The target was an archaeal HTH arsR-type domain-containing protein.

Target sequence: MSNKRSKTTTDSGEETKVYHQRYLNAMNNPLRRKILRVLNNGKTSFEDLTIKTGLDKFALEWHLSILENGFCVEKESHNGKLFYRLTQEGKVVNFIK

Starting nanobody, numbered sequentially along the chain: QVQLVESGGGLVQAGGSLRLSCAASGRTSSIYAIGWFRQAPGKEREFVAAITWDEDFTYYADSVKGRFTISRDNAKNTVYLQMNSLKPEDTAVYYCAAELPDPSYNPRAAFDYWGQGTQVTVSS

All structures and effects described here were predicted by computation and judged at the binding interface, not measured.

## Round 1: Y105M/P107F

With Y105M/P107F, the binder was predicted to bind the target worse. Both positions lay in CDR3, where Y105 had rested against the target's helical L31 and P107 had grazed target L31 and L55. Removing an aromatic ring and a backbone-restraining proline may have unsettled the loop, but the variant could not be placed reliably on the target. The starting design remained the current lead.

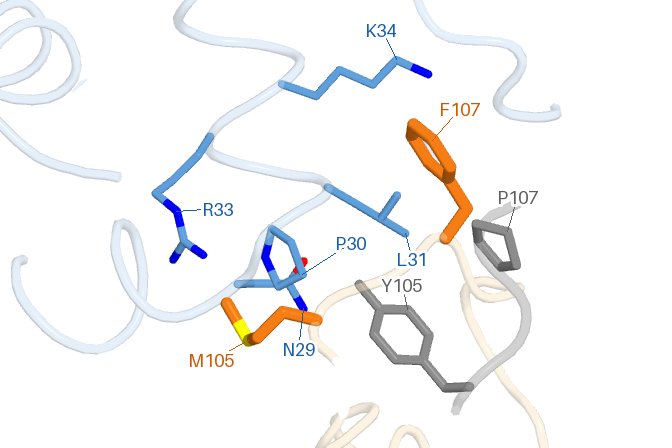
Y105M/P107F laid onto the earlier pose near target P30, L31 and R33, with old side chains gray, new ones orange and target residues blue. Dashes in these pictures mark polar contacts in a single prediction; the text goes by what most predictions agree on, which may be fewer bonds.

## Round 2: R108K

Modeling suggested that, upon R108K, the binder roughly retained its affinity for the target. R108, in CDR3, had lain against the target's loop residue G54 and hydrogen-bonded to its backbone. Lysine preserves the positive charge and could plausibly do the same, although its contacts were left uncertain. The replacement was not adopted.

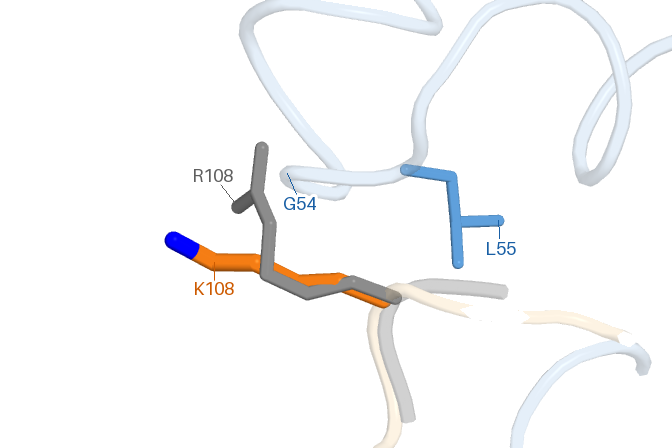
R108K beside target G54 and L55.

## Round 3: F57I/P107A

The complex bearing F57I/P107A was likely looser than that of the current lead. In CDR2, the ring of F57 had covered target S65, I66 and N69 along one helix, whereas binder P107 had made only marginal contact. Isoleucine offers less flat surface and alanine frees the backbone, so either could have contributed. No dependable pose emerged, and both were discarded.

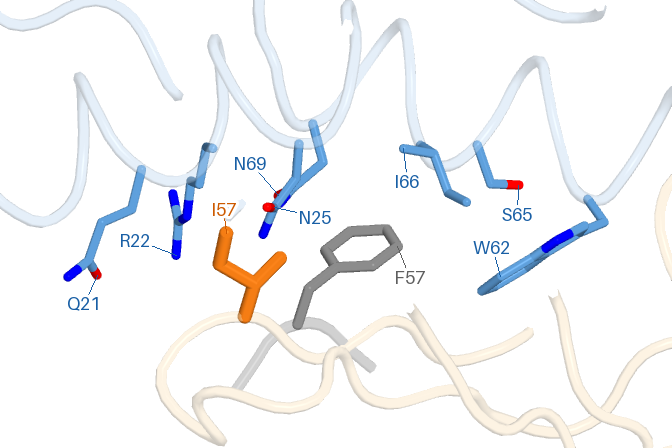
F57I with target S65, I66 and N69 among its neighbors.

## Round 4: E55Y/Y59W/F111V

Introducing E55Y/Y59W/F111V produced no clear shift in predicted binding. In CDR2, E55 had contacted target R22 and hydrogen-bonded to target N25, while Y59 had lain on target W62 and S65. F111, in CDR3, had also met that tryptophan. With the variant's placement unresolved, tolerance of each replacement could not be distinguished from offsetting effects. The current lead was kept.

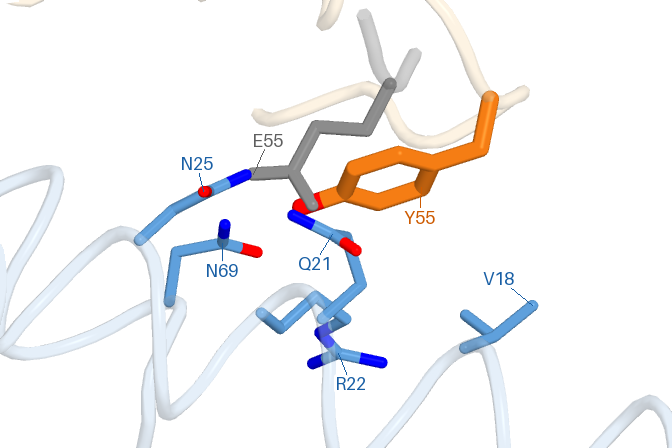
E55Y near target Q21, R22 and N25.

## Round 5: A33R/R108S

For the A33R/R108S variant, the modeled interface bound worse. The methyl group of A33, in CDR1, had sat against target W62, where a long, charged arginine might have been hard to accommodate. Serine at binder position 108 may also have been too short to reach target G54. Neither explanation could be checked against a reliable structure, and the pair was dropped.

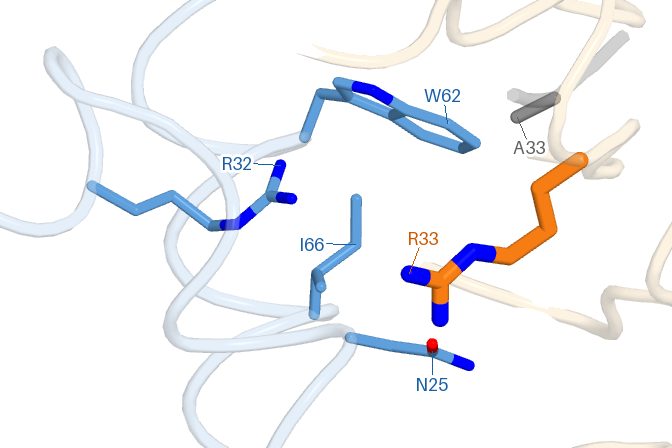
A33R near target R32, W62 and I66.

## Round 6: E99Y/A110M

When E99Y/A110M was made, the binder was expected to bind less well. E99, in CDR3, had formed a salt bridge with target R32 and both touched and hydrogen-bonded to target W62. Tyrosine cannot supply that negative charge. Methionine, meanwhile, added bulk where binder A110 had fitted against target A59 and W62. Both were plausible liabilities, but the new arrangement was indeterminate, and neither replacement was retained.

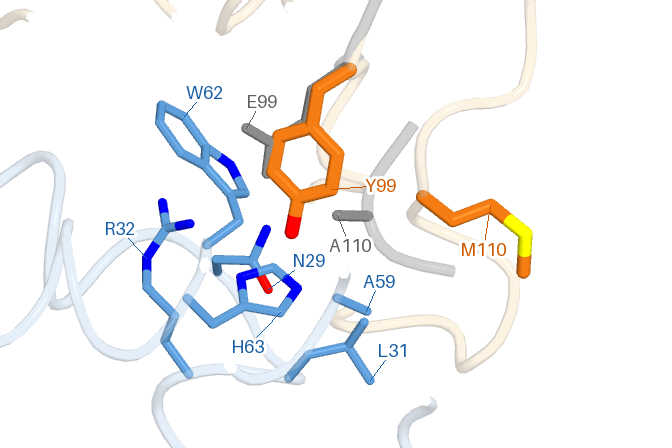
E99Y/A110M superimposed on the earlier pose near target R32, A59 and W62.

## Round 7: F57M/N106H

Modeling suggested that the binder lost affinity upon F57M/N106H. A flexible methionine replaced the rigid ring over target S65, I66 and N69, while N106, in CDR3, had only brushed target L31. The result was compatible with a preference for phenylalanine at binder position 57, although the accompanying histidine and the lack of a trustworthy pose left this unproven. The current lead stood.

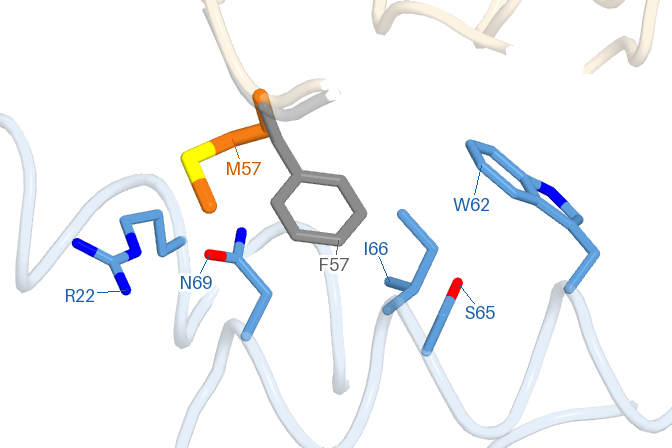
F57M overlaid on the earlier pose beside target S65, I66 and N69.

## Round 8: Y32N/A110S

The complex bearing Y32N/A110S was likely about as tight as that of the current lead. In CDR1, Y32 had hydrogen-bonded to the backbone of target N25, whereas the shorter asparagine only skimmed target N25, N28 and R32. Binder S110 exchanged the packing of alanine for a hydrogen bond to target H63, and binder Y59 gained contact with target E61. The gains and losses may have canceled, and the variant was not taken forward.

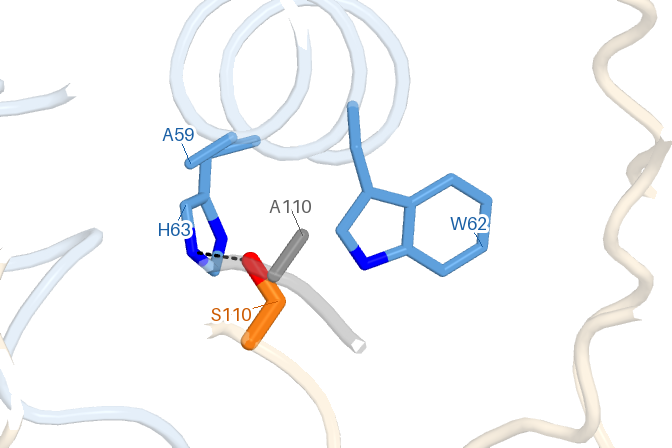
A110S among target A59, W62 and H63.

## Round 9: Y32M/F57L/F111V

Introducing Y32M/F57L/F111V left predicted binding essentially unchanged. The binder nevertheless shifted on the target. Its L57 lay against target Q21 and R22, away from the patch that phenylalanine had covered, its M32 scarcely reached target N28, and its V111 still met target W62.

In the framework, binder F47 lost target F58, but binder F37 gained target W62 and binder E44 formed a salt bridge with target K57. The similar outcome thus appeared to reflect a different fit rather than equivalent side chains. The starting design was retained.

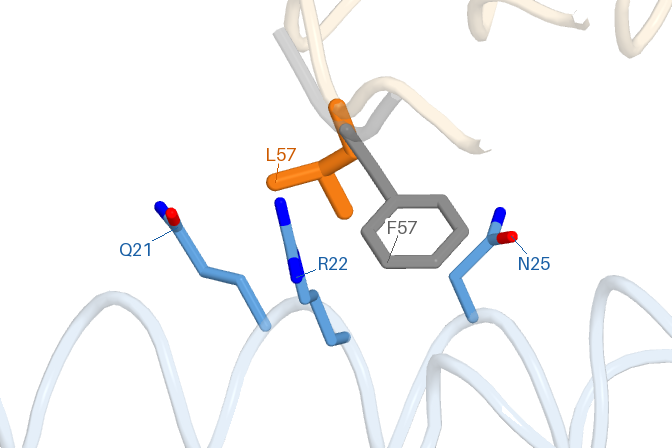
F57L near target Q21, R22 and N25, with the old binder laid onto the new pose.

## Round 10: Y32F/D54N

For the Y32F/D54N variant, the interface was predicted to bind better. Without its hydroxyl, binder residue 32 gave up the hydrogen bond to target N25 and instead packed against N25 and the hydrophobic target I66. Binder F57 gained packing with target W62, while binder E99 lost it.

Residue 54, in CDR2, made no consistent target contact before or after. Nonpolar packing by F32 might explain the gain, but so might removal of the aspartate's charge. The variant became the current lead.

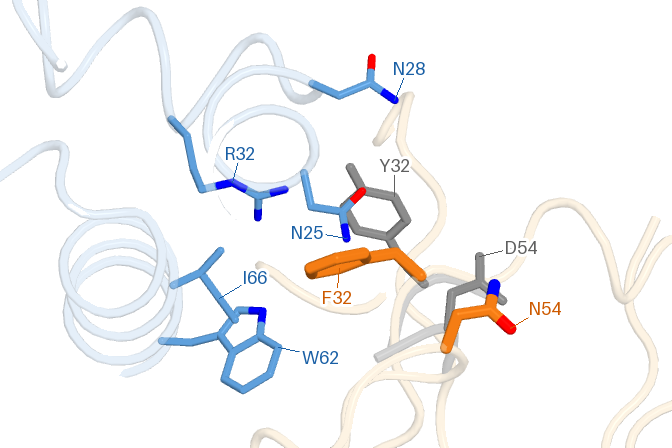
Y32F/D54N with target N25, W62 and I66 among the residues shown.

## Round 11: A50G

With A50G, the binder was predicted to bind far better. The alanine, in CDR2, had pressed against target W62, which glycine hardly touched. Around it, however, framework F47 gained packing against target E61 and W62, and framework R45 against target F58, although binder A110 lost its contact with W62.

Removing the methyl group probably let the bulky indole, and the helix carrying it, settle more closely against the framework. A direct contact, it seemed, could obstruct a better overall fit. A50G was incorporated into the current lead.

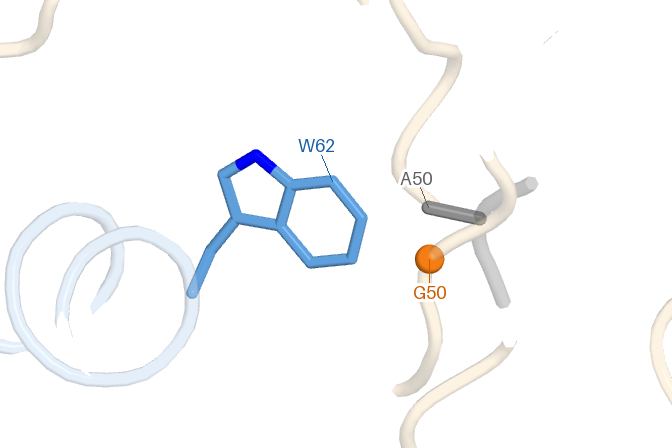
A50G beside target W62.

## Round 12: A33V

Modeling suggested that, upon A33V, the binder lost much of its affinity. Binder A33 had been in direct contact with target W62, and the branched valine probably crowded that ring, although no credible pose was obtained. This single replacement agreed with the arginine variant of round 5 in suggesting little spare room at the position. Alanine was kept.

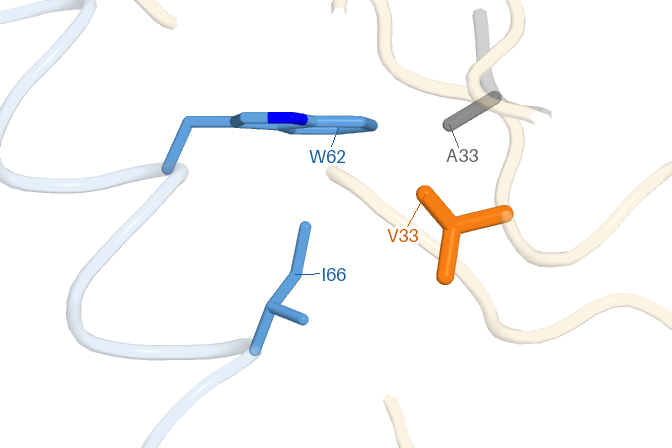
A33V next to target W62 and I66.

## Round 13: W53L/E55D/Y105R

The complex bearing W53L/E55D/Y105R was likely tighter than that of the current lead. By this stage binder E55 only glanced off target Q21 and N25. The shorter aspartate hydrogen-bonded to N25, as did the neighboring binder N54, suggesting that CDR2 now presented its polar groups at a more suitable distance from the target's amide.

Binder positions 53 and 105 had no persistent target contacts in either design, so any contribution from them went unexplained. All three replacements were carried forward together.

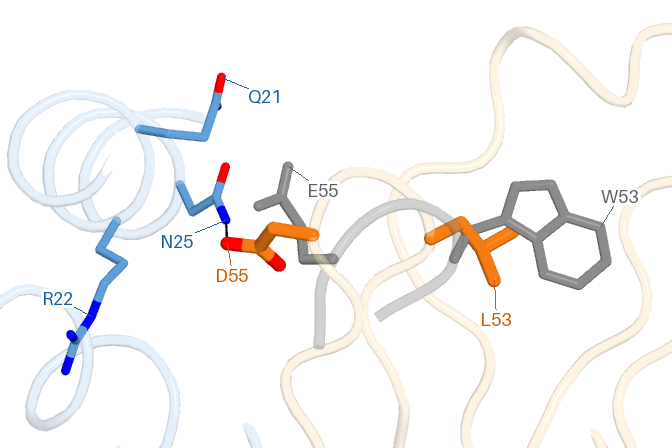
W53L/E55D near target Q21, R22 and N25.

## Round 14: G50V/Y59R/P107K

Introducing G50V/Y59R/P107K brought a large decline in predicted binding. Binder V50 again packed against target W62, and the framework contacts gained in round 11 disappeared, consistent with a side chain here holding the helix away. Binder R59 kept the tyrosine's contact with target W62 but not with S65, while K107, like the proline, only grazed target L31.

New packing of binder A110 and F111 on target F58 evidently did not compensate. The loss could not be assigned to valine alone, and the current lead was unchanged.

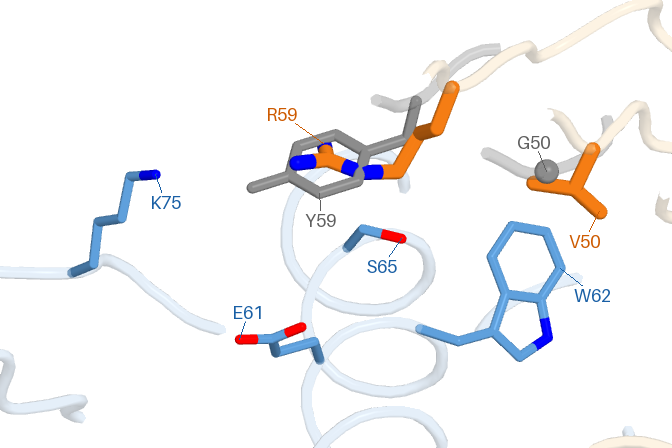
G50V/Y59R near target E61, W62 and S65.

## Round 15: R108T/F111A

For the R108T/F111A variant, the computed interface bound far worse. Binder residue 108 was peripheral as either arginine or threonine, but alanine at 111 lost the phenylalanine's contact with target W62. The binder moved: its T52 left W62, and its N54 and D55 lost their hydrogen bonds to target N25, despite a new salt bridge from D55 to target R22.

Since variants carrying V111 had been tolerated, alanine may simply have been too small, though it was never tested alone. The pair was set aside.

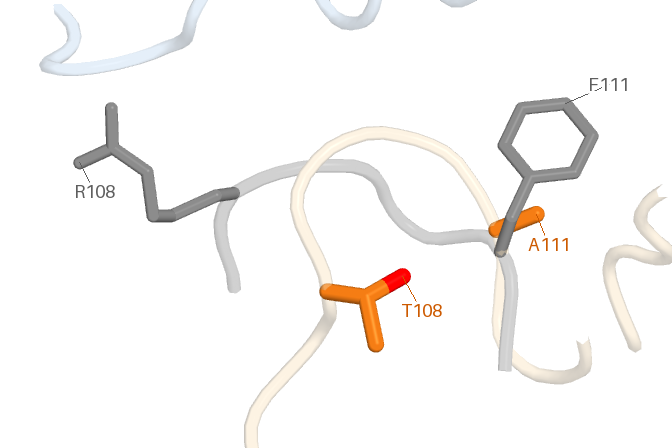
R108T/F111A with the old binder laid onto the new pose and no target residue close enough to be drawn.

## Round 16: F32N/D55H/A110F

When F32N/D55H/A110F was made, the binder was expected to bind much less well. Binder N32 traded aromatic packing for hydrogen bonds to target N25 and N28. Binder H55 lay against target R22 and N25 but hydrogen-bonded to N69 instead of N25, and the large F110 made only slight contact with target A59.

Binder N54 also lost its bond to target N25, and binder F57 its packing on target W62. The new polar contacts apparently could not offset these disruptions, and none of the replacements was kept.

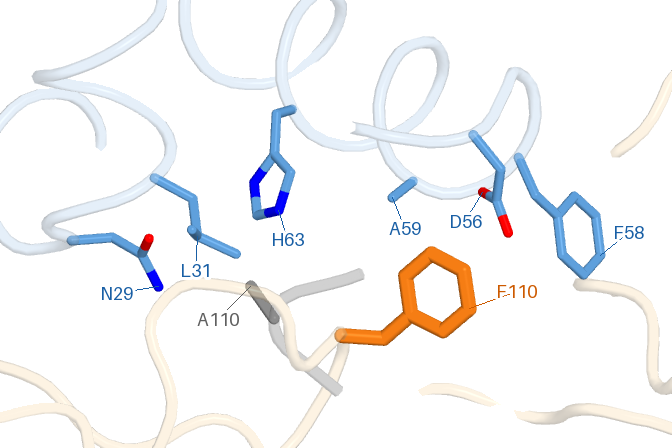
A110F near target L31, A59 and H63.

## Round 17: F57P

Modeling suggested that the binder lost affinity sharply upon F57P. The phenylalanine had spanned target W62, S65, I66 and N69, whereas proline scarcely reached N69. Although binder Y59 gained contact with N69, binder D55 lost its hydrogen bond to target N25, and P101 and D102, in CDR3, lost their packing and backbone hydrogen bond, respectively, with target N28.

Proline probably both removed a broad packing surface and distorted CDR2, with effects reaching across the interface. F57 was retained.

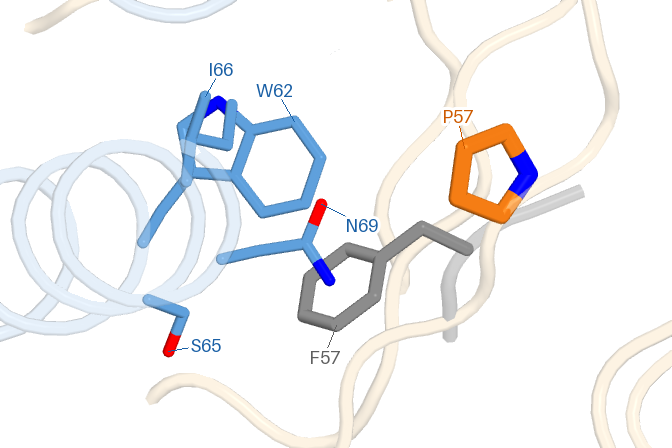
F57P beside target W62, S65, I66 and N69.

## The resulting design

The best design overall was that of round 13, which carried Y32F/A50G/W53L/D54N/E55D/Y105R. It was predicted to bind far better than the starting nanobody, and its interface was modeled with confidence.

Final sequence: QVQLVESGGGLVQAGGSLRLSCAASGRTSSIFAIGWFRQAPGKEREFVAGITLNDDFTYYADSVKGRFTISRDNAKNTVYLQMNSLKPEDTAVYYCAAELPDPSRNPRAAFDYWGQGTQVTVSS

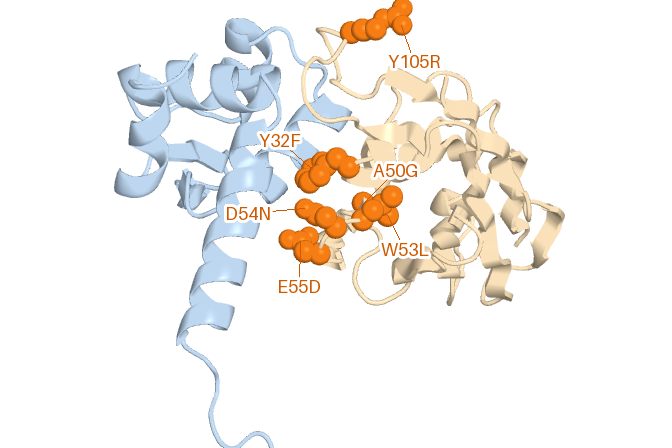
The final complex, with the target pale blue, the binder pale orange and side chains differing from the start as orange spheres.

Taken together, the predictions favored a binder that enclosed target W62 without crowding it. Small residues, G50 and A33, appeared to leave room for the indole, while binder F47, T52, F57, Y59 and F111 packed around it. Phenylalanine at binder position 57 also covered target S65, I66 and N69, and framework F37, R45, F47 and W114 gathered against target F58.

Beyond this largely aromatic core, the favored design met target N25 with a nonpolar F32 and short hydrogen-bonding side chains at N54 and D55. In CDR3, P101 and the backbone of D102 engaged target N28, and the acidic E99 and D102 paired with target R32 and R33, respectively.

The predictions argued most directly against enlarging binder positions 33 and 50 or placing proline at 57. Less certainly, because these replacements came in combination, they disfavored bulk at 110, truncation of 111 to alanine and loss of the acid at 99.